Student: The target is UPF0250 protein GBM95_00095 from Sutterella.

Target sequence: MTEAEKKDVVTIDSEVVQDKESEQLKEAVEQSEALMKFPMEFPIKVMGDASPSFPKEIIGITKSHFEDFDEKNVAVTWSRTRKYQCVTITVTARSREQLDDMYRALTACPMVKYAL

Starting nanobody, numbered sequentially along the chain: EVQLVESGGGVVQPGRSLRLSCAASGFTYTSYIDHWVRQAPGKGLEWIGNIMLMGNKKYNPSLKSLVTISRDDSTNTLYLQMNSLRAEDTAIYYCARLDEDNLEDSGDIGDLQYWGKGTLVTVSS

Computed backbone of the complex, before any changes:
């Protein structure tokens, strides 16, 4: 007769639910990070000082990294004070390396304050 | 409830190094930017740098040779390593978190969305 080897198996028990919410969140974050499935649609949000050239610069960087990018799918918003612009671009990412290269270029861009 | 808690502050001698920690809890949103900010006595807020979810970092140019920001995702903890500390590094050190939905309204340091209570670092002989 074979006996179960693991005593510490996490079980779904009603009395344990409160403690498990913290563990489930941690597990979900780890799984999300580990399971990027390419190709995937990936939203990139880029913020910087408002200027007429900022959206154009971001679009240019995006085209150099994503050949199938459709620049008609770009959203530009402004901060309430209009000091800052946010450019939201959705790309088809085909590898983690492609995304890493894109974020490296965005981070090196002097016009960019934030890239998510 | 969402929470950011800094730790690791205290009194240190000039020339020493110090690592500050910021434990994040209660957040369910996964696209964010974490910041370190400090405020010296009688001065305004001074941005130190940030680390974004993809691991990209930016630093205040005047501090970038002195500090390193890192994050341990397994413990949801942000770190600030400070080296060769000087008296002018005496300050309250804050961590702050900005989520993606507030990006364009958080270009000014005082408008960051979530803040810790701060940890005091005193650099004194």
């Amino acid at each position: 007769m074979t006996e179960a080897e693991k005593k510490d198996v996490v079980t779904i028990d009603s009395e344990v639910v409160q403690d498990k919410e913290s563990e489930q969140l941690k597990e979900a974050v780890e799984q999300s990070e580990a399971l990027m499935k390419f190709p995937m649609e990936f939203p990139i949000k880029v913020m910087g000082d408002a200027s007429p050239s900022f959206p154009k610069e971001i679009i240019g960087i995006t085209k150099s990294h994503f050949e199938d990018f459709d620049e008609k799918n770009v959203a530009v918003t402004w901060s309430r004070t209009r000091k800052y612009q946010c450019v939201t671009i959705t790309v088809t990412a085909r590898s983690r390396e492609q995304l890493d290269d894109m974020y490296r270029a965005l981070t090196a861009c002097p016009m960019v304050k934030y890239a998510l | 409830e969402v929470q950011l808690v800094e730790s690791g502050g205290g009194v240190v001698q000039p020339g020493r190094s110090l690592r500050l920690s910021c434990a994040a809890s209660g957040f369910t949103y996964t696209s964010y930017i974490d910041h370190w900010v400090r405020q010296a006595p009688g001065k305004g807020l001074e941005w130190i740098g940030n680390i974004m979810l993809m691991g990209n970092k930016k630093y205040n140019p005047s501090l970038k040779s002195l500090v390193t920001i890192s994050r341990d995702d397994s413990t949801n903890t942000l770190y600030l390593q400070m080296n060769s500390l000087r008296a002018e590094d005496t300050a309250i050190y804050y961590c702050a978190r900005l989520d993606e939905d507030n990006l364009e309204d958080s270009g000014d340091i005082g408008d960051l969305q979530y803040w810790g209570k701060g940890t005091l670092v005193t650099v004194s002989s």

Every structure and binding outcome here is a prediction from a modelled interface, not a measurement.

What do p.His35Val, p.Asp105Glu and p.Asp108Glu together do to the nanobody's binding?

Tutor: They impair predicted binding. In the starting design, our running best, binder His35 rests against target Tyr114, Asp105 grazes target Ser79 and Arg80, and Asp108 forms a salt bridge with target Lys83 and a hydrogen bond to Tyr84. Valine removes a ring and glutamate lengthens both acids, but the mutant has no reliable pose to show which change matters.

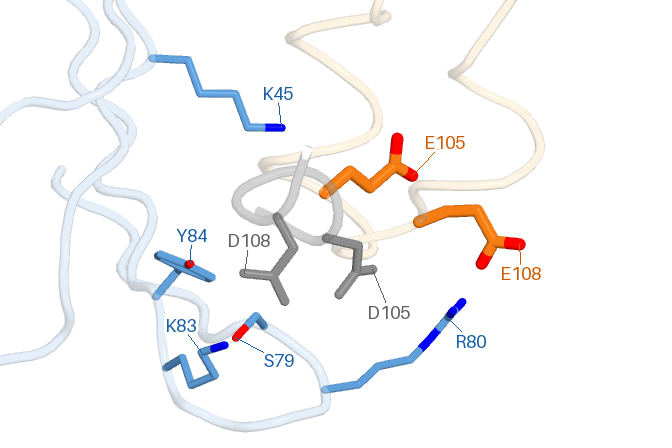
Binder changes p.Asp108Glu and p.Asp105Glu are overlaid on the earlier pose near target Arg80, Lys83 and Tyr84, with old side chains gray, new ones orange and target residues blue. These views use one predicted model apiece and draw its polar contacts as dashes; the text follows the consensus of the predictions, so the two can differ.

Student: Do p.Ile33Gly, p.Glu100Ser and p.Leu112Val leave binding unchanged?

Tutor: No, predicted binding goes down. Binder Ile33 in CDR1 lies against target Tyr114 and Leu116, Glu100 in CDR3 meets target Lys45 and Leu116, and Leu112 only brushes target Tyr114. All three replacements are smaller and may leave this largely hydrophobic patch poorly covered, though the mutant's placement is uncertain.

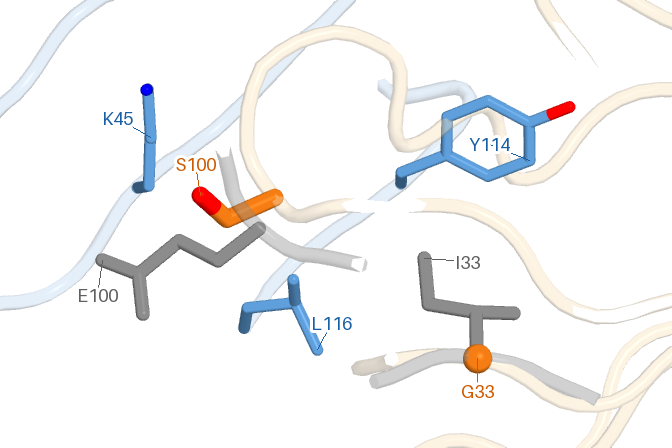
Changes p.Glu100Ser and p.Ile33Gly appear on the earlier pose with target Lys45, Tyr114 and Leu116.

Student: Can p.Asn56Tyr with p.Glu104Pro be regarded as beneficial?

Tutor: No, the pair is predicted to be detrimental. Binder Asn56 in CDR2 hydrogen-bonds to target Thr107, while Glu104 in CDR3 forms a salt bridge with target Lys45 and a hydrogen bond to Thr77. Proline cannot replace that carboxylate, and tyrosine is much bulkier than asparagine. Either could hurt, and no dependable pose emerges to separate them.

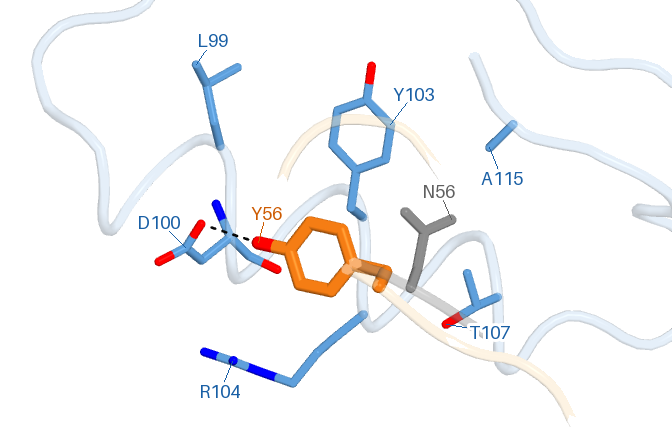
Change p.Asn56Tyr is shown with target Tyr103, Arg104 and Thr107.

Student: Imagine a binder differing from the running best only by p.Met52Tyr. How does its affinity compare?

Tutor: Its predicted affinity is comparable. Binder Met52 in CDR2 contacts target Tyr114 and Ala115, whereas tyrosine leans on target Thr107. The binder shifts, losing hydrogen bonds from its Asn56 and Ser106 but gaining a backbone one between its Glu104 and target Arg80. These may offset each other, and the change is not kept.

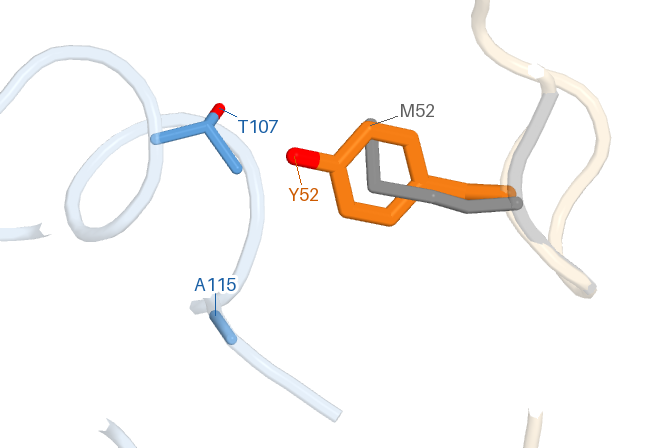
Change p.Met52Tyr is shown in the new pose beside target Thr107 and Ala115.

Student: Claim: the mutant with p.Ile33Leu, p.Leu103Lys and p.Asp108Ala binds about as well as the running best. True or false?

Tutor: False; it is predicted to bind worse. Binder Leu103 in CDR3 nestles among target Lys45, Met47, Tyr114 and Leu116. Lysine would bring charge into that greasy site, next to another lysine. Alanine also cannot pair with target Lys83, and leucine alters the branching at binder position 33. Without a trustworthy pose, each remains a possible cause.

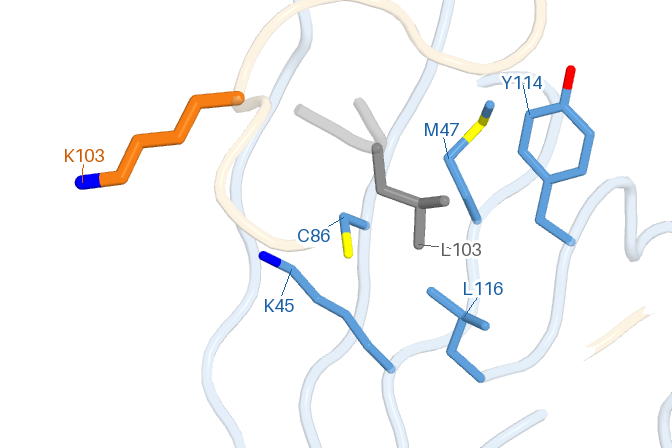
Change p.Leu103Lys is laid onto the earlier pose among target Lys45, Met47, Tyr114 and Leu116.

Student: Explain what p.Asp101Gln does to binding.

Tutor: It leaves predicted binding about the same, and is not carried forward. The pose moves, but neither residue at this CDR3 position holds a consistent contact with the target, which probably explains why removing the charge matters little.

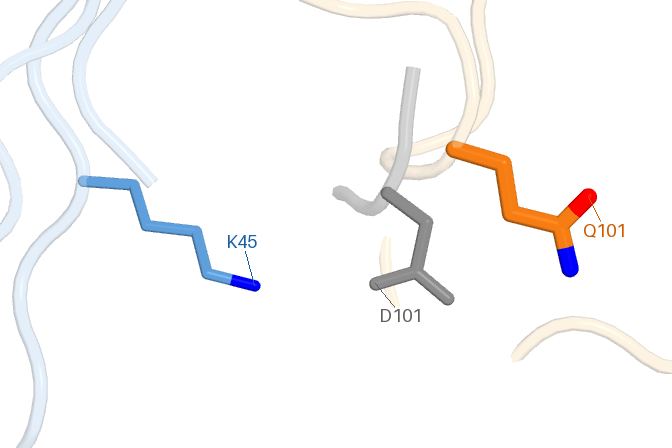
Change p.Asp101Gln is drawn with target Lys45.

Student: Is binding unchanged by p.Leu103Thr plus p.Asp105Pro?

Tutor: No, it is expected to drop. Threonine is shorter and more polar than binder Leu103, so it probably fills less of the space between target Met47 and Tyr114. Binder Asp105 has only glancing contacts, but proline could distort CDR3. The mutant cannot be placed with confidence, so both explanations are inferences.

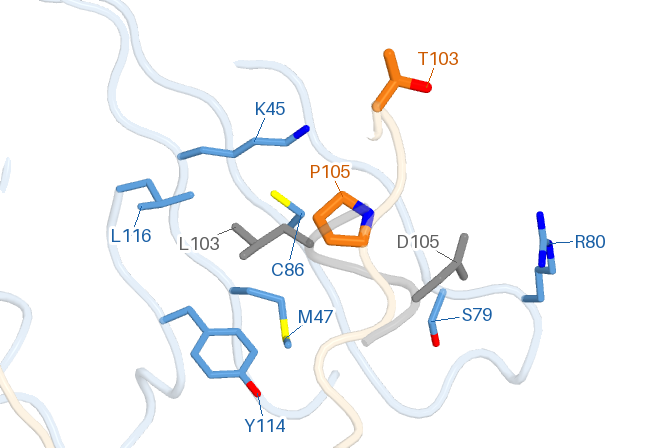
Changes p.Leu103Thr and p.Asp105Pro appear on the earlier pose with target Met47, Ser79, Arg80 and Tyr114.

Student: Does p.Thr30Val count as beneficial for engaging the target?

Tutor: No, it is predicted to be inconsequential, and the running best stands. Swapping a hydroxyl for a methyl keeps this CDR1 side chain's shape, and although the binder shifts, neither version stays in touch with the target.

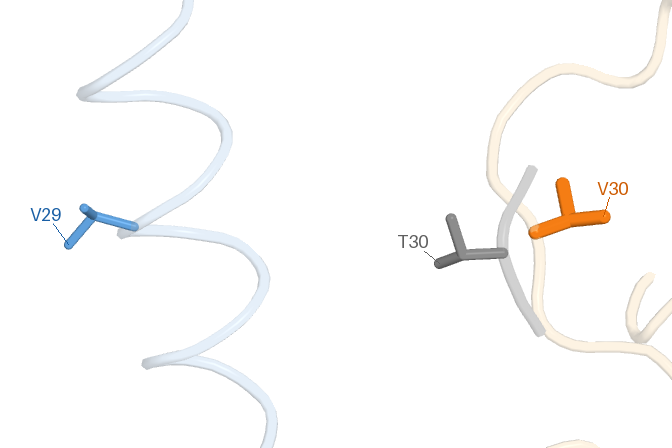
Change p.Thr30Val is drawn with target Val29.

Student: Suppose the only differences are p.Met52Val and p.Glu104Leu. What happens to affinity?

Tutor: Predicted affinity is lower than the running best's, with no well-defined pose. Leucine cannot reproduce binder Glu104's polar bonds to target Lys45 and Thr77, and valine has less reach toward target Tyr114 and Ala115. Since binder position 52 tolerates tyrosine, I suspect the lost glutamate, but this pair does not isolate it.

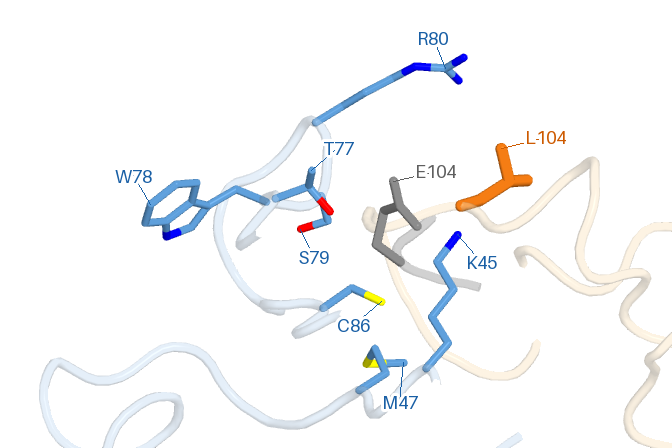
Change p.Glu104Leu is overlaid on the earlier pose near target Lys45, Thr77, Ser79 and Cys86.

Student: True or false: the p.Lys58Met mutant and the running best bind about equally.

Tutor: True, as modelled, so lysine stays. Binder Lys58 in CDR2 touches target Thr107 and hydrogen-bonds to the backbone of Val112. Methionine trades that bond for packing along target Thr107, Val112 and Lys113. As the pose adjusts, new backbone hydrogen bonds to target Arg80 may compensate for hydrogen bonds lost by binder Asn56, Ser106 and Asp108.

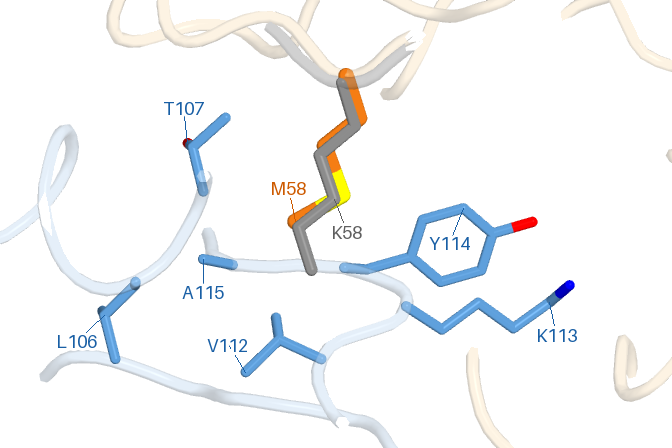
Change p.Lys58Met is shown in the new pose with target Thr107, Val112 and Lys113.

Student: What is the effect of p.His35Ile together with p.Lys58Glu?

Tutor: They weaken predicted binding. Isoleucine removes the binder ring that meets target Tyr114, and glutamate cannot donate lysine's hydrogen bond to target Val112. Methionine loses that bond without penalty, so the negative charge or the missing histidine seems a likelier cause. The new contacts are too uncertain to decide.

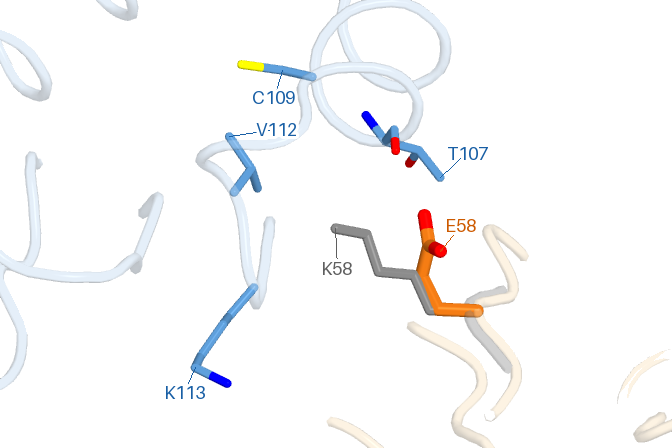
Change p.Lys58Glu is laid onto the earlier pose beside target Thr107, Val112 and Lys113.

Student: Does p.Met52Thr leave binding where it is?

Tutor: Yes, predicted binding is roughly unchanged, and the starting design remains the running best. Threonine only skims target Ala115, giving up methionine's packing there and on Tyr114. In the shifted pose, binder Asn56 also loses its hydrogen bond to target Thr107. The contacts do not explain why these losses cost so little.

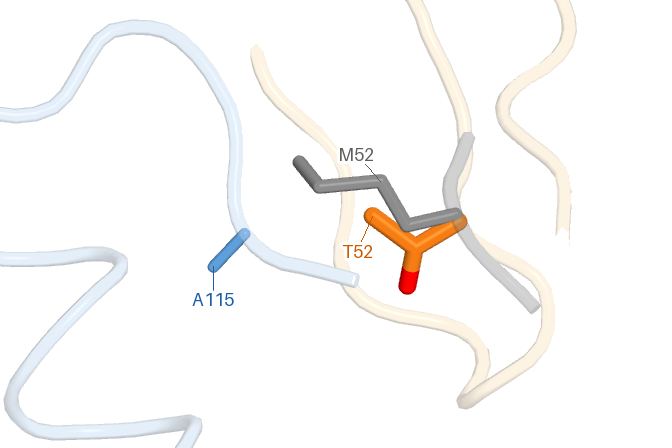
Change p.Met52Thr is shown in the new pose beside target Ala115.

Student: Can p.Gly107Glu be considered beneficial?

Tutor: Yes, the predicted benefit is large, and this mutant becomes the running best. Binder Gly107 in CDR3 hardly reaches the target. Glutamate fits against the target loop from Ser79 to Tyr84, hydrogen-bonding to Ser79 and Thr81 and to the backbone of Arg80 and Thr81. Hydroxyls and backbone amides suit a carboxylate, which likely explains the gain.

The binder also resettles. Its Asp111 gains a salt bridge with target Arg80 and its Glu104 a backbone hydrogen bond to the same residue, while its Ser106 and Asp108 lose hydrogen bonds.

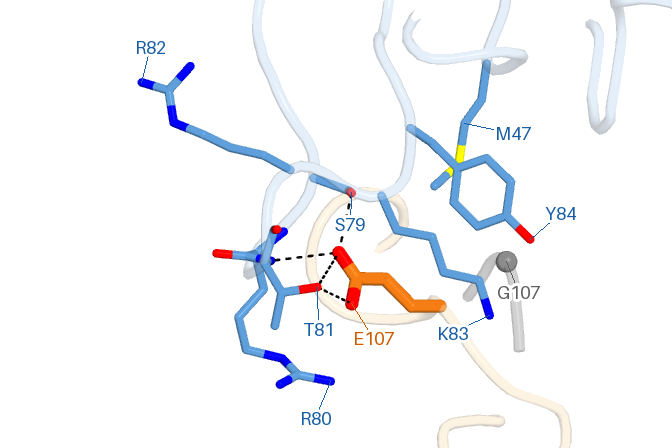
Change p.Gly107Glu is drawn with target Ser79, Arg80, Thr81, Lys83 and Tyr84.

Student: Picture that running best with p.Ser31Arg and p.Glu100Lys added. How does affinity compare?

Tutor: Predicted affinity is higher, and both changes carry forward. The contacts offer no clear reason. Binder Ser31 grazes target Leu116, while arginine finds no lasting partner. Binder Glu100 lies against target Lys45 and Leu116, while lysine merely brushes Leu116. Neither change can be credited alone.

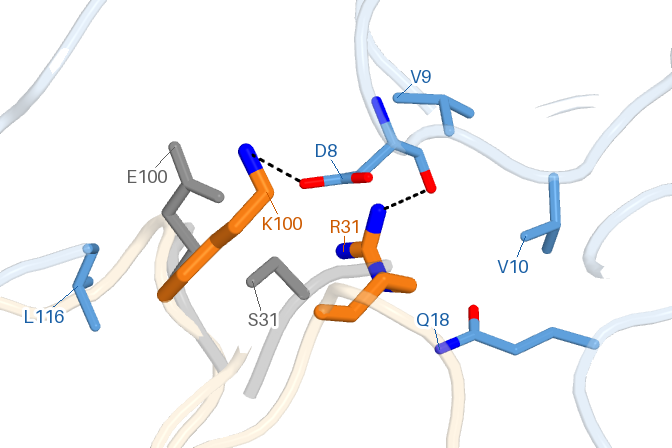
Changes p.Glu100Lys and p.Ser31Arg appear in the new pose with target Asp8, Val9, Val10, Gln18 and Leu116.

Student: Claim: adding p.Thr30Asp, p.Met54Leu and p.Glu104Pro gives about equal binding. True or false?

Tutor: False; predicted binding is far worse, so none is kept. Proline retains binder Glu104's backbone hydrogen bond with target Arg80 but loses the salt bridge to target Lys45. Binder position 54 moves from target Phe42 and Tyr103 to Arg96, Asp100 and Tyr103, while position 30 still has no regular partner. In the altered pose, binder Met52 leaves target Tyr114 and Leu116. Every mutant replacing Glu104 fares worse, which implicates it, though always alongside other changes.

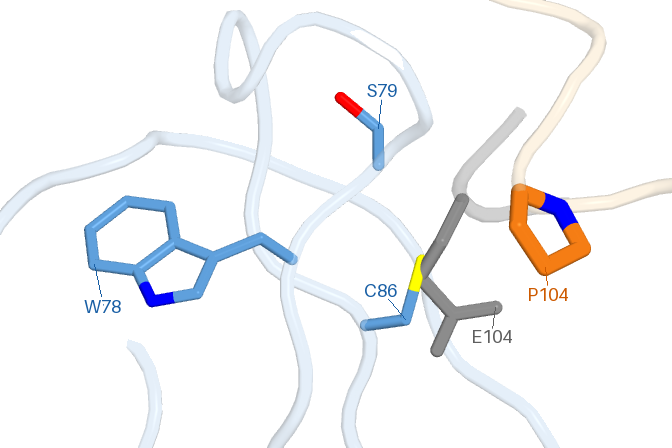
Change p.Glu104Pro is shown in the new pose with target Trp78, Ser79 and Cys86.

Student: Explain what p.Tyr32His, p.Met54Phe and p.Lys100Glu do to binding.

Tutor: They enhance predicted binding, and all are kept. Binder Phe54 lies against target Arg96, Leu99 and Tyr103, a helical face that plausibly suits a broad ring. Restored Glu100 forms a salt bridge with target Lys45, and His32 lightly touches target Leu116, where tyrosine has no stable contact. With the pose shifting, binder Arg31 hydrogen-bonds to the backbone of target Pro43 and Leu116, while Met52 loses target Tyr114, Ala115 and Leu116. The credit belongs to the combination.

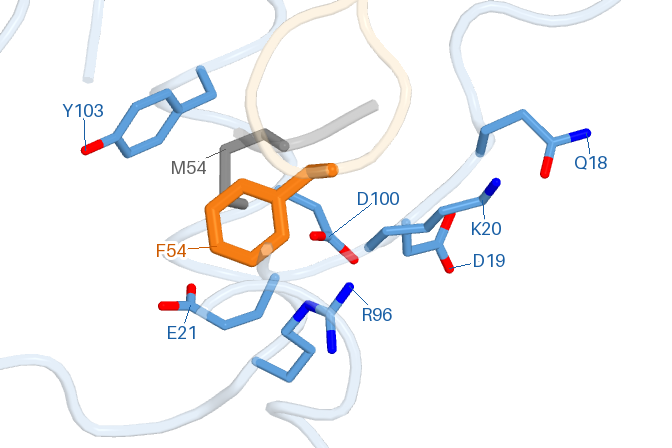
Change p.Met54Phe is shown in the new pose near target Arg96, Asp100 and Tyr103.

Student: Which design ranks highest overall?

Tutor: This one, predicted to bind far better than the start. It carries p.Ser31Arg, p.Tyr32His, p.Met54Phe and p.Gly107Glu, with position 100 back at glutamate.

Its sequence is: EVQLVESGGGVVQPGRSLRLSCAASGFTYTRHIDHWVRQAPGKGLEWIGNIMLFGNKKYNPSLKSLVTISRDDSTNTLYLQMNSLRAEDTAIYYCARLDEDNLEDSEDIGDLQYWGKGTLVTVSS

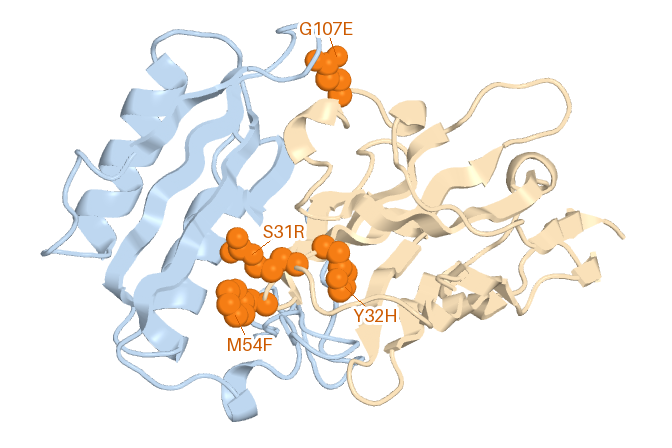
The whole final complex shows the target in pale blue and the binder in pale orange, with side chains that differ from the start as orange spheres.

Student: What does this target want from a binder?

Tutor: The predictions favor an acidic CDR3 around a hydrophobic center. The clearest evidence is for binder Glu107, accepting hydrogen bonds from the target loop around Ser79 and Thr81. Binder Glu100, Asp108 and Asp111 pair with target Lys45, Lys83 and Arg80 respectively. Binder Ile33, His35, Leu98 and Leu103 cover the target's strand surface around Tyr114. Phenylalanine at binder position 54, against the target helix, and arginine at 31, bonding to target backbone, are favored too, though only as parts of combinations.

Binder positions 30, 52 and 101 tolerate the single changes tried, and 58 accepts methionine. The predictions argue against replacing binder Glu104 or Asp108, making Leu103 polar or charged, or disturbing Ile33 and His35, although each of those warnings rests on mutants with several changes.